Side-chain changes in a nanobody designed against a Pcc1-like subunit

The target was the Pcc1-like subunit of the KEOPS complex from Thermoprotei.

Target sequence: MYETKIIVKEIDERLIDTLYRSLLPEIMNPPNTKRSIAEIYRESDDITIIIRSKDLSSHRAALNTYLYLLNAVLSSINFLKSFHIDLDK

Starting nanobody, numbered sequentially rather than by an antibody scheme: DVQLVESGGGLVQAGGSLRVSCAASGRTRNILLSGWFRQAPGKEREFVAAIVWAVGSTYYADSVKGRFTISRDSAKNTVYLQMNSLKPEDTAVYYCAATNTFRRLKVPIQEGYKYWGQGTQVTVSS

In silico complex, binder last:
């Protein structure tokens, strides 16, 4: 059994709904429920994702999926901030 | 730090309808999942329905599918259970539950829920 915790700390309130809408569909309907499962937990301004898998191959696939989803959301906000900074010039 | 209060229970004839409500107060913005469980005398508490707040997805026990509808009103921090086509077998104390965690396999399991109400009695007569 393999386990990884991903902790996203001090999340901007504006990101919360976007993170849930990106992550929850995968957690709710994972493509291989027998090999990997995940849960999501909120405490204050932190969100924790816990991934558990039966084998390393399934674990790496699941982890890559969640890291991809997180990067897409976090890069979108960073993109918007970068775009905003360029406009202020 | 989250308080849940149920209301709307009562006596209803078989085939009738009833809506129960669960109002949340306190640190409600951490709630990810809310649900309803019920317990008849001498039986274990069993899952009825759940709703995922952020996306609105719902889960139902097979025994209530097509008859019960769970919904939410985010402005009021309130979850509803509309119960239609009620049967004497639906007689129970109905408990509202909520949690700051989502794990798909724990949705129908009472240990997956951190906060609980005191319950409201629903009685369905023949």
């Amino acid at each position: 059994m393999y386990e990884t915790k991903i902790i996203v700390k001090e999340i901007d309130e504006r990101l919360i709904d976007t993170l849930y809408r990106s992550l929850l569909p995968e957690i709710m309907n994972p493509p291989n429920t027998k090999r990997s499962i995940a849960e999501i937990y909120r405490e204050s301004d932190d969100i924790t994702i816990i991934i558990r898998s039966k084998d390393l191959s399934s674990h790496r696939a699941a982890l890559n999926t969640y890291l991809y989803l997180l990067n897409a959301v976090l890069s979108s906000i960073n993109f918007l901030k970068s775009f905003h900074i360029d406009l202020d010039k | 730090d989250v308080q849940l209060v149920e209301s709307g229970g009562g006596l209803v004839q078989a085939g009738g309808s009833l809506r129960v409500s669960c109002a949340a107060s306190g640190r409600t913005r951490n709630i990810l999942l809310s649900g309803w469980f019920r317990q008849a005398p001498g039986k274990e508490r069993e899952f009825v329905a759940a709703i995922v707040w952020a996306v609105g997805s719902t889960y139902y026990a097979d025994s209530v599918k097509g008859r019960f509808t769970i919904s939410r009103d985010s402005a009021k921090n309130t979850v509803y259970l509309q119960m239609n086509s009620l049967k004497p077998e639906d007689t129970a104390v109905y408990y509202c539950a909520a949690t700051n965690t989502f794990r798909r396999l724990k949705v129908p399991i009472q240990e997956g829920y951190k906060y609980w109400g005191q319950g409201t009695q629903v009685t369905v007569s023949s």

Every structure and every effect on binding described here was predicted by computation, and none was measured.

The first mutant changed A to V at position 54 and F to H at position 102, and was predicted to bind far worse than the starting design, the initial baseline. In CDR2, A54 had rested on target Y20, while F102 in CDR3 had covered target L24, I27 and M28 and made a backbone hydrogen bond with I40. The mutant had no reliable pose. Polar histidine may have suited that hydrophobic patch poorly, although valine could also have contributed.

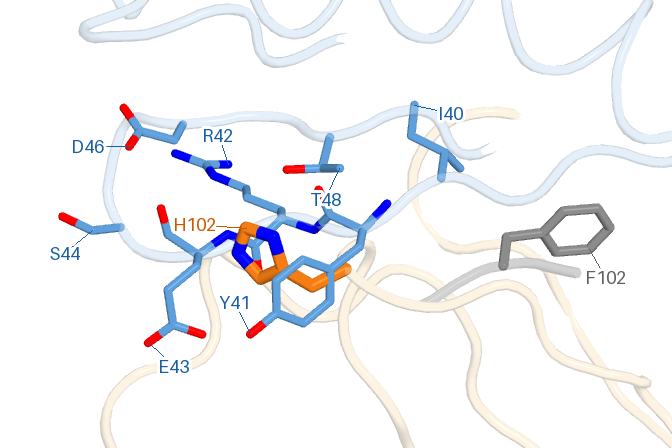
F to H at position 102, laid onto the earlier design's pose, with the old side chain gray, the new one orange and target residues, including I40, Y41 and R42, blue. Each close-up shows one of several predicted models, with close polar atoms joined by dashes; the text follows the consensus of the predictions, so the two can differ.

Changing N to E at position 30 and V to M at position 52 also made predicted binding far worse. N30 in CDR1 had hydrogen-bonded to target R42, and V52 in CDR2 had grazed target L24 and M28. The new complex was too uncertain to show which longer side chain was responsible.

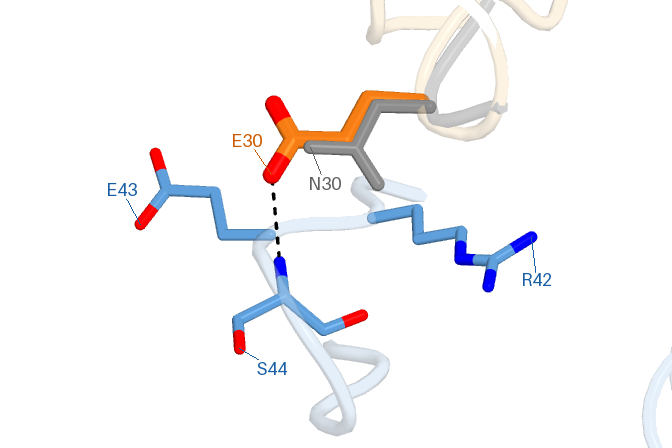
N to E at position 30, beside target R42, E43 and S44.

With R to S at position 29 and V to T at position 55, the nanobody was predicted to bind far worse. R29 in CDR1 had made a salt bridge with target E13 and a backbone hydrogen bond to target R42, and V55 in CDR2 had lain against target R21 and M28. One change removed a charge and the other added polarity to a packing contact, and no dependable pose emerged.

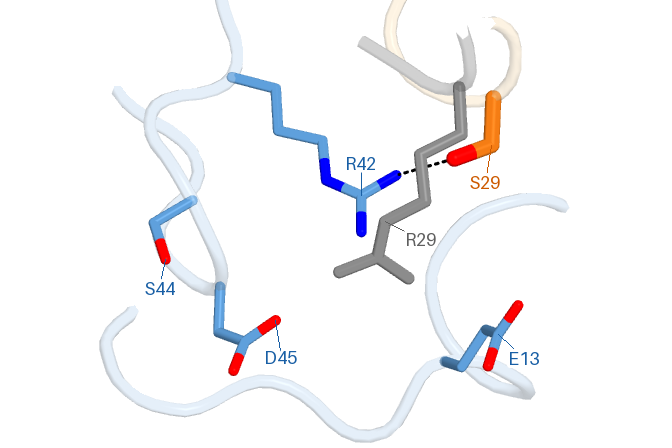
R to S at position 29, with target E13, R42, S44 and D45.

A mutant combining N to Y at position 30 with S to F at position 57 was predicted to bind far worse. Large rings replaced both the amide that had bonded to target R42 and a small CDR2 residue that had brushed target M28. Crowding was plausible, but the modelled placement was too doubtful to confirm it.

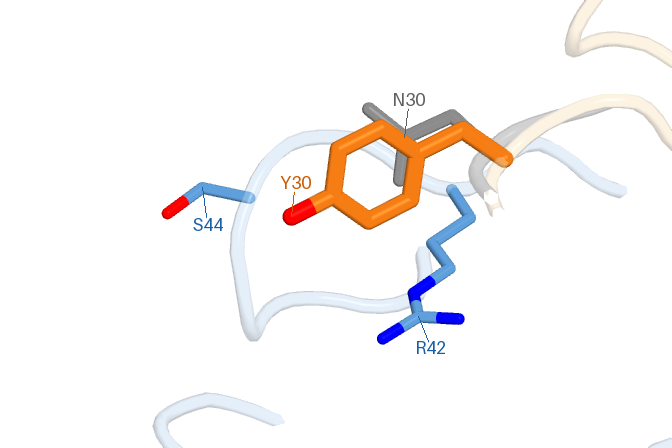
N to Y at position 30, near target R42 and S44.

Made alone, R to S at position 29 was predicted to bind far worse. This change was thus enough to unsettle the pose without any change at position 55. The salt bridge to target E13 probably outweighed any repulsion between the binder's arginine and nearby target R42.

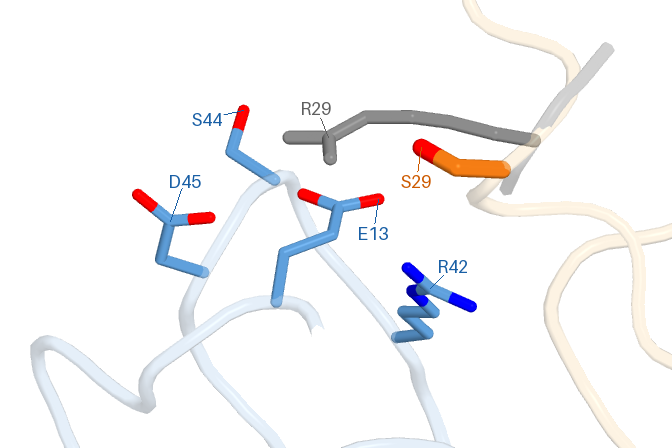
R to S at position 29, shown among target E13, R42, S44 and D45.

Pairing R to P at position 29 with Y to W at position 59 gave far worse predicted binding and no settled pose. Proline could not keep the salt bridge to target E13, which, judging from serine, may have been reason enough. The effect at Y59, a CDR2 residue that had only skimmed target M28, could not be separated.

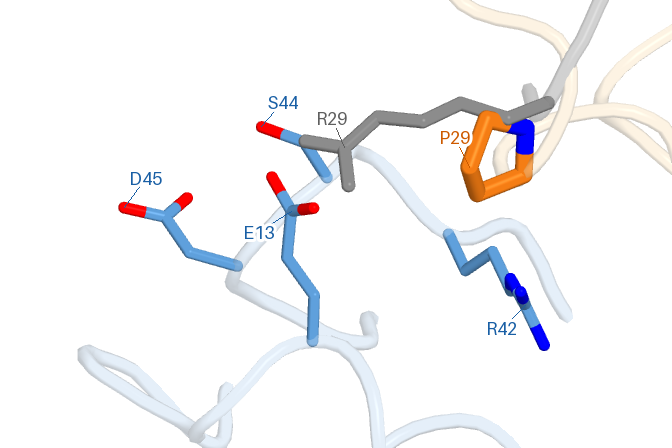
R to P at position 29, with target E13, R42 and D45.

The next mutant, N to D at position 30 with L to N at position 105, was predicted to bind better. D30 turned the hydrogen bond with target R42 into a salt bridge and also bonded to the backbone of target S44. In CDR3, N105 just reached target I37, whereas leucine had made no lasting contact. Binder A54 gained a backbone hydrogen bond to target R21, while V55 lost its packing on target M28. Aspartate plausibly helped by adding a complementary charge without extra length, though neither change was tested alone. Both entered the baseline.

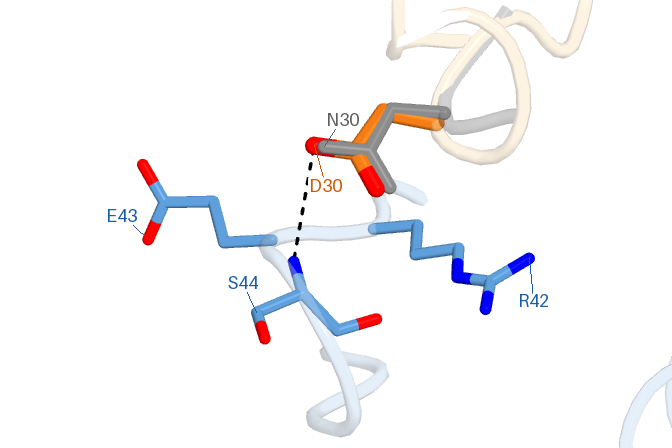
N to D at position 30, beside target R42, E43 and S44.

Against this baseline, Y to L at position 59 with N to L at position 105 was predicted to bind far worse. The old residues had only lightly touched target M28 and I37, respectively, so their contacts did not explain why the mutant could not be placed reliably.

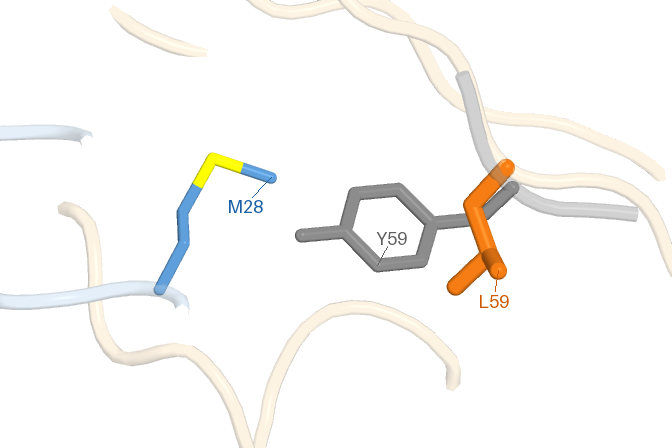
Y to L at position 59, near target M28.

Predicted binding was worse after S to P at position 57. The faint contact with target M28 disappeared, as did the hydrogen bond from binder A54 to target R21 and the packing of binder V55 on target L24. Proline restricts the backbone and may have reshaped CDR2.

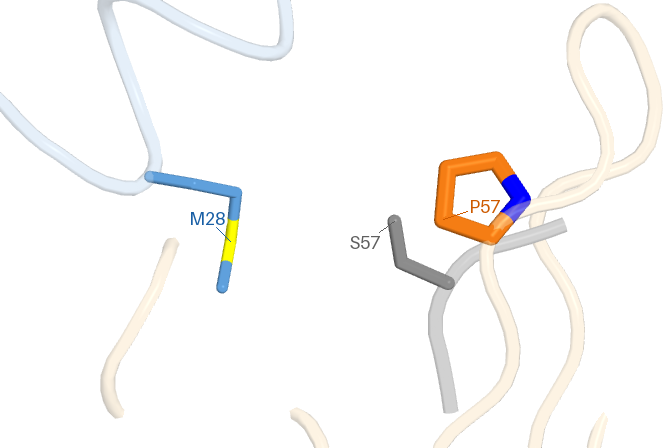
S to P at position 57, near target M28.

Two adjacent CDR3 changes, R to N at position 103 and R to P at position 104, were together predicted to bind better. R103 had formed a salt bridge with target E39 but sat near the like charge of target R52. N103 still packed against E39 and hydrogen-bonded to it instead. P104 exchanged a hydrogen bond to the backbone of target M28 for packing on I27. Binder V52 settled against target M28, while A54 and V55 lost their contacts with target R21. Reduced repulsion, a stiffer loop or new nonpolar contact could each have helped, and both changes were carried forward.

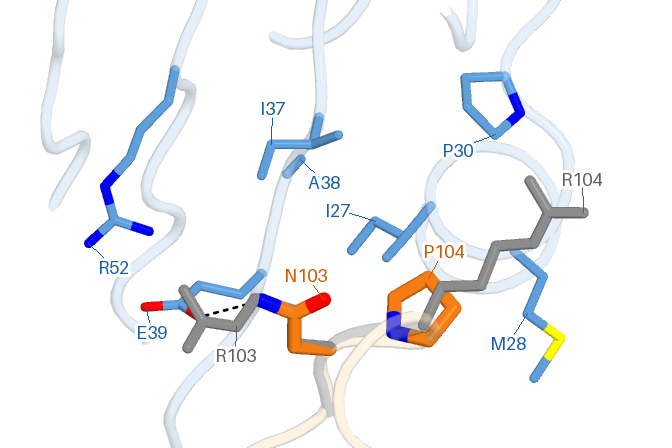
R to N at position 103 and R to P at position 104, with target I27, M28, E39 and R52.

Changing P to D at position 104 left the nanobody predicted to bind far worse. The residue now lay against target M28 instead of I27, and binder N103 lost its hydrogen bond to target E39. A carboxylate probably suited this nonpolar surface poorly, and proline may also have held its neighbour in place.

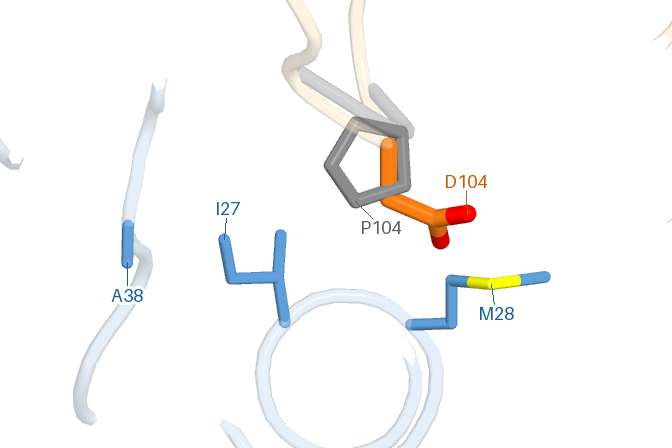
P to D at position 104, with target I27, M28 and A38.

The mutant carrying L to N at position 32 and N to M at position 100 was predicted to bind far worse. L32 in CDR1 had nestled against target Y20, I40 and Y41. N100 in CDR3 had bonded to the backbone of target R42 through both its own backbone and its side chain. No trustworthy pose remained, perhaps because asparagine lacked leucine's nonpolar surface, because methionine lacked asparagine's amide, or both.

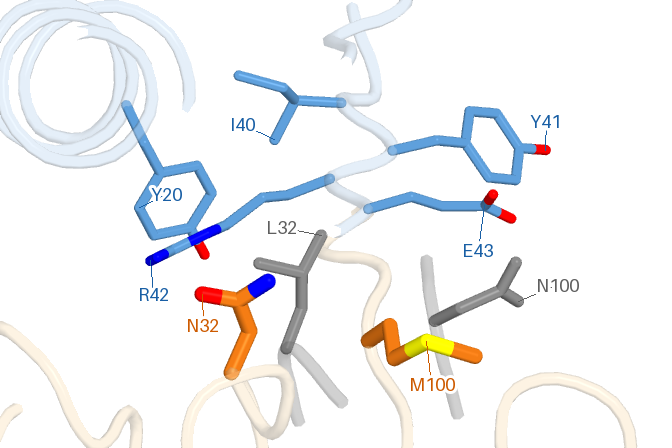
L to N at position 32 and N to M at position 100, with target Y20, I40, Y41 and R42.

After N to Y at position 105, predicted binding was about the same. The ring packed against target I37, which asparagine had scarcely reached, but the fuller contact brought no evident benefit. The baseline kept N105.

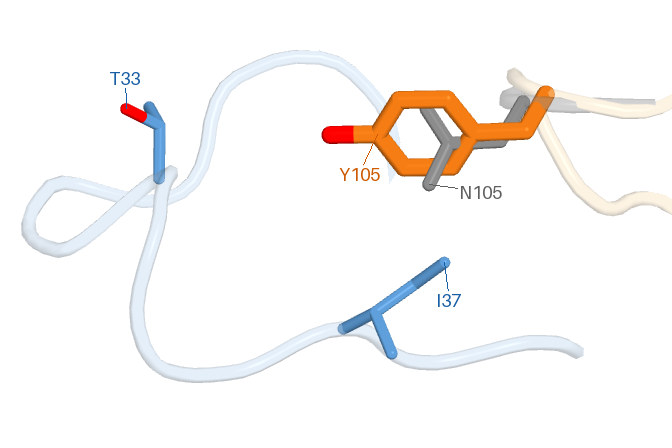
N to Y at position 105, near target T33 and I37.

Combining R to E at position 29 with F to W at position 102 made predicted binding far worse, with no credible pose. Glutamate put a negative charge where arginine had paired with target E13. Tryptophan may also have overfilled the site among target L24, I27, M28 and I40, but losing R29 could have accounted for the result by itself.

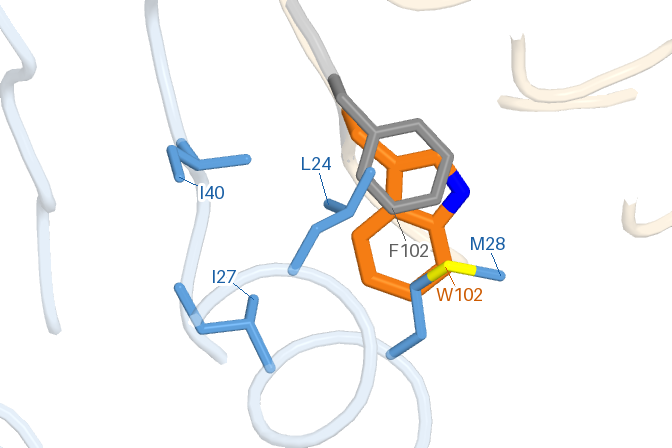
F to W at position 102, with target L24, I27, M28 and I40.

A single CDR3 change, T to G at position 101, was predicted to bind better. Threonine had leaned on target Y41, whereas glycine only grazed I40 and Y41. Binder L32 shifted from those two residues to target L24, and binder V55 regained target R21. Glycine's small size or backbone freedom may have let the surrounding loops seat more comfortably. This mutant became the baseline.

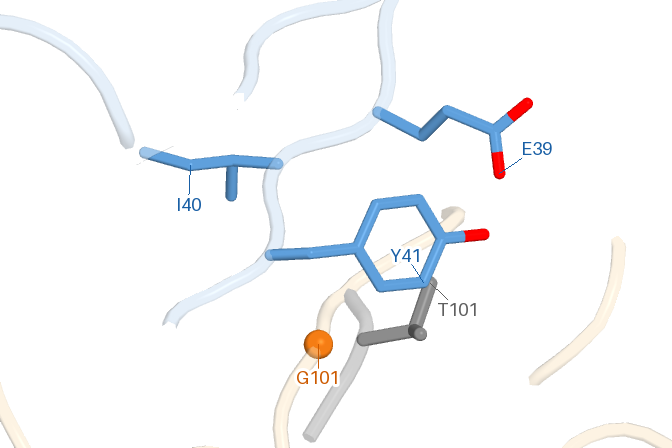
T to G at position 101, beside target E39, I40 and Y41.

The mutant with N to F at position 105 was predicted to bind about as well as the baseline. Asparagine by now packed against target I37 and phenylalanine did likewise, while binder L32 lost its contact with target L24. A ring again offered no apparent advantage, and N105 stayed.

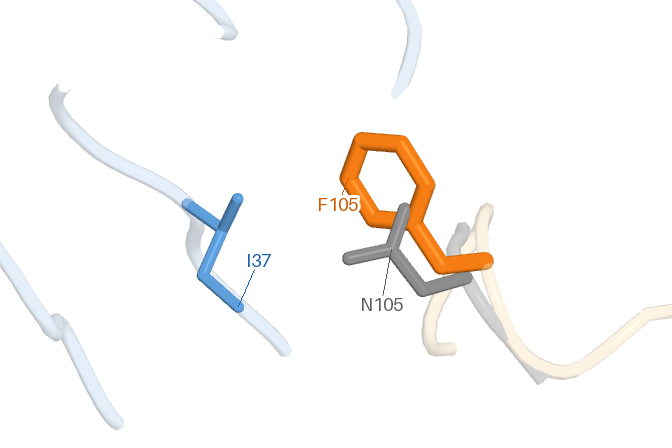
N to F at position 105, near target I37.

With A to L at position 54, the nanobody was predicted to bind worse. Leucine kept the contact with target Y20, reached target D17 and made a backbone hydrogen bond to target R21, but binder D30 lost its bond to target S44. The added bulk may have gained local contacts at the expense of fit elsewhere.

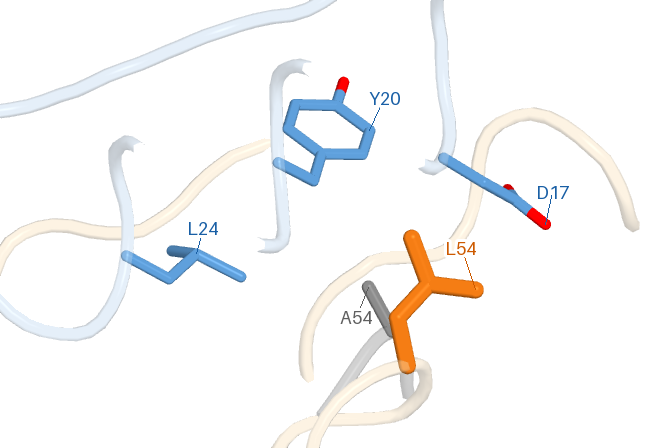
A to L at position 54, with target D17, Y20 and L24.

Changing V to K at position 52 and N to H at position 100 produced far worse predicted binding. Lysine brought a charge where valine had met hydrophobic target M28, and histidine replaced the amide bonded to the backbone of target R42. Either could have been harmful, and the pose was too uncertain to distinguish them.

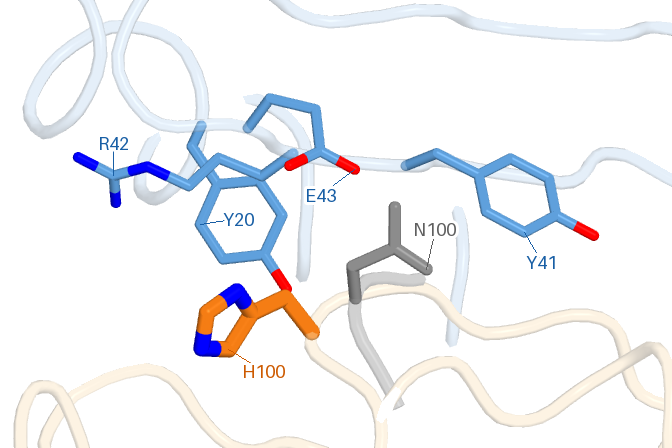
N to H at position 100, with target Y20, Y41, R42 and E43.

The mutant with S to I at position 57 was predicted to bind worse. Both side chains packed against target M28, but with isoleucine, binder V52 lost that same residue and binder L32 lost target L24. The branched side chain may have displaced its neighbours.

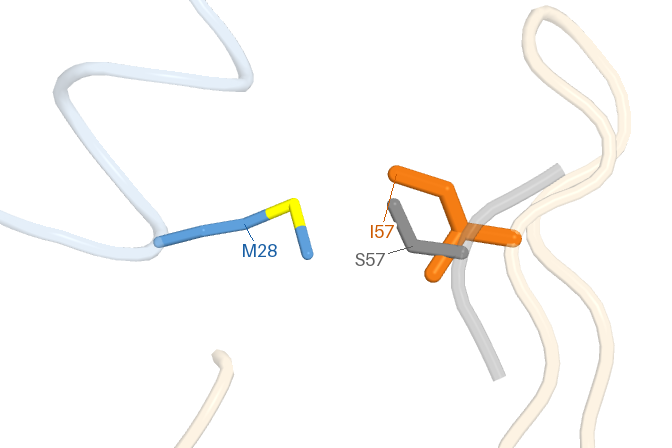
S to I at position 57, near target M28.

The best design overall carried N to D at position 30, T to G at position 101, R to N at position 103, R to P at position 104 and L to N at position 105. It was predicted to bind far better than the starting nanobody, and its interface was modelled with confidence.

Final sequence: DVQLVESGGGLVQAGGSLRVSCAASGRTRDILLSGWFRQAPGKEREFVAAIVWAVGSTYYADSVKGRFTISRDSAKNTVYLQMNSLKPEDTAVYYCAATNGFNPNKVPIQEGYKYWGQGTQVTVSS

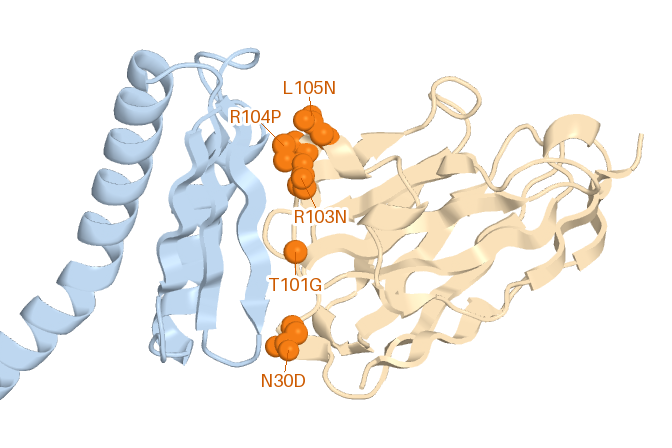
The whole final complex, with the target pale blue, the binder pale orange and the side chains that differ from the start as orange spheres.

The predictions favored a binder that matched a charged patch, a strand and a hydrophobic helix face on this target. At the charged patch, they favored arginine at binder position 29, paired with target E13 and D45, and a short acidic residue at 30, paired with target R42. Along the strand, binder N100 and F102 made backbone hydrogen bonds with target R42 and I40, glycine was preferred to threonine between them, and neutral N103 met target E39. On the helix face, formed by target Y20, L24, I27 and M28, the favored design placed nonpolar L32, V52, A54, V55, F102 and P104. Single changes supported R29, A54, S57, G101 and P104 directly, whereas the other preferences rested on contacts and paired changes.

Binder position 105, beside target I37, accepted asparagine or an aromatic ring about equally. The predictions argued against removing the positive charge at 29, placing an acid at 104, enlarging the small residues at 54 and 57, or putting proline at 57. They favored keeping those two CDR2 side chains small, even where a larger one could touch more of the target.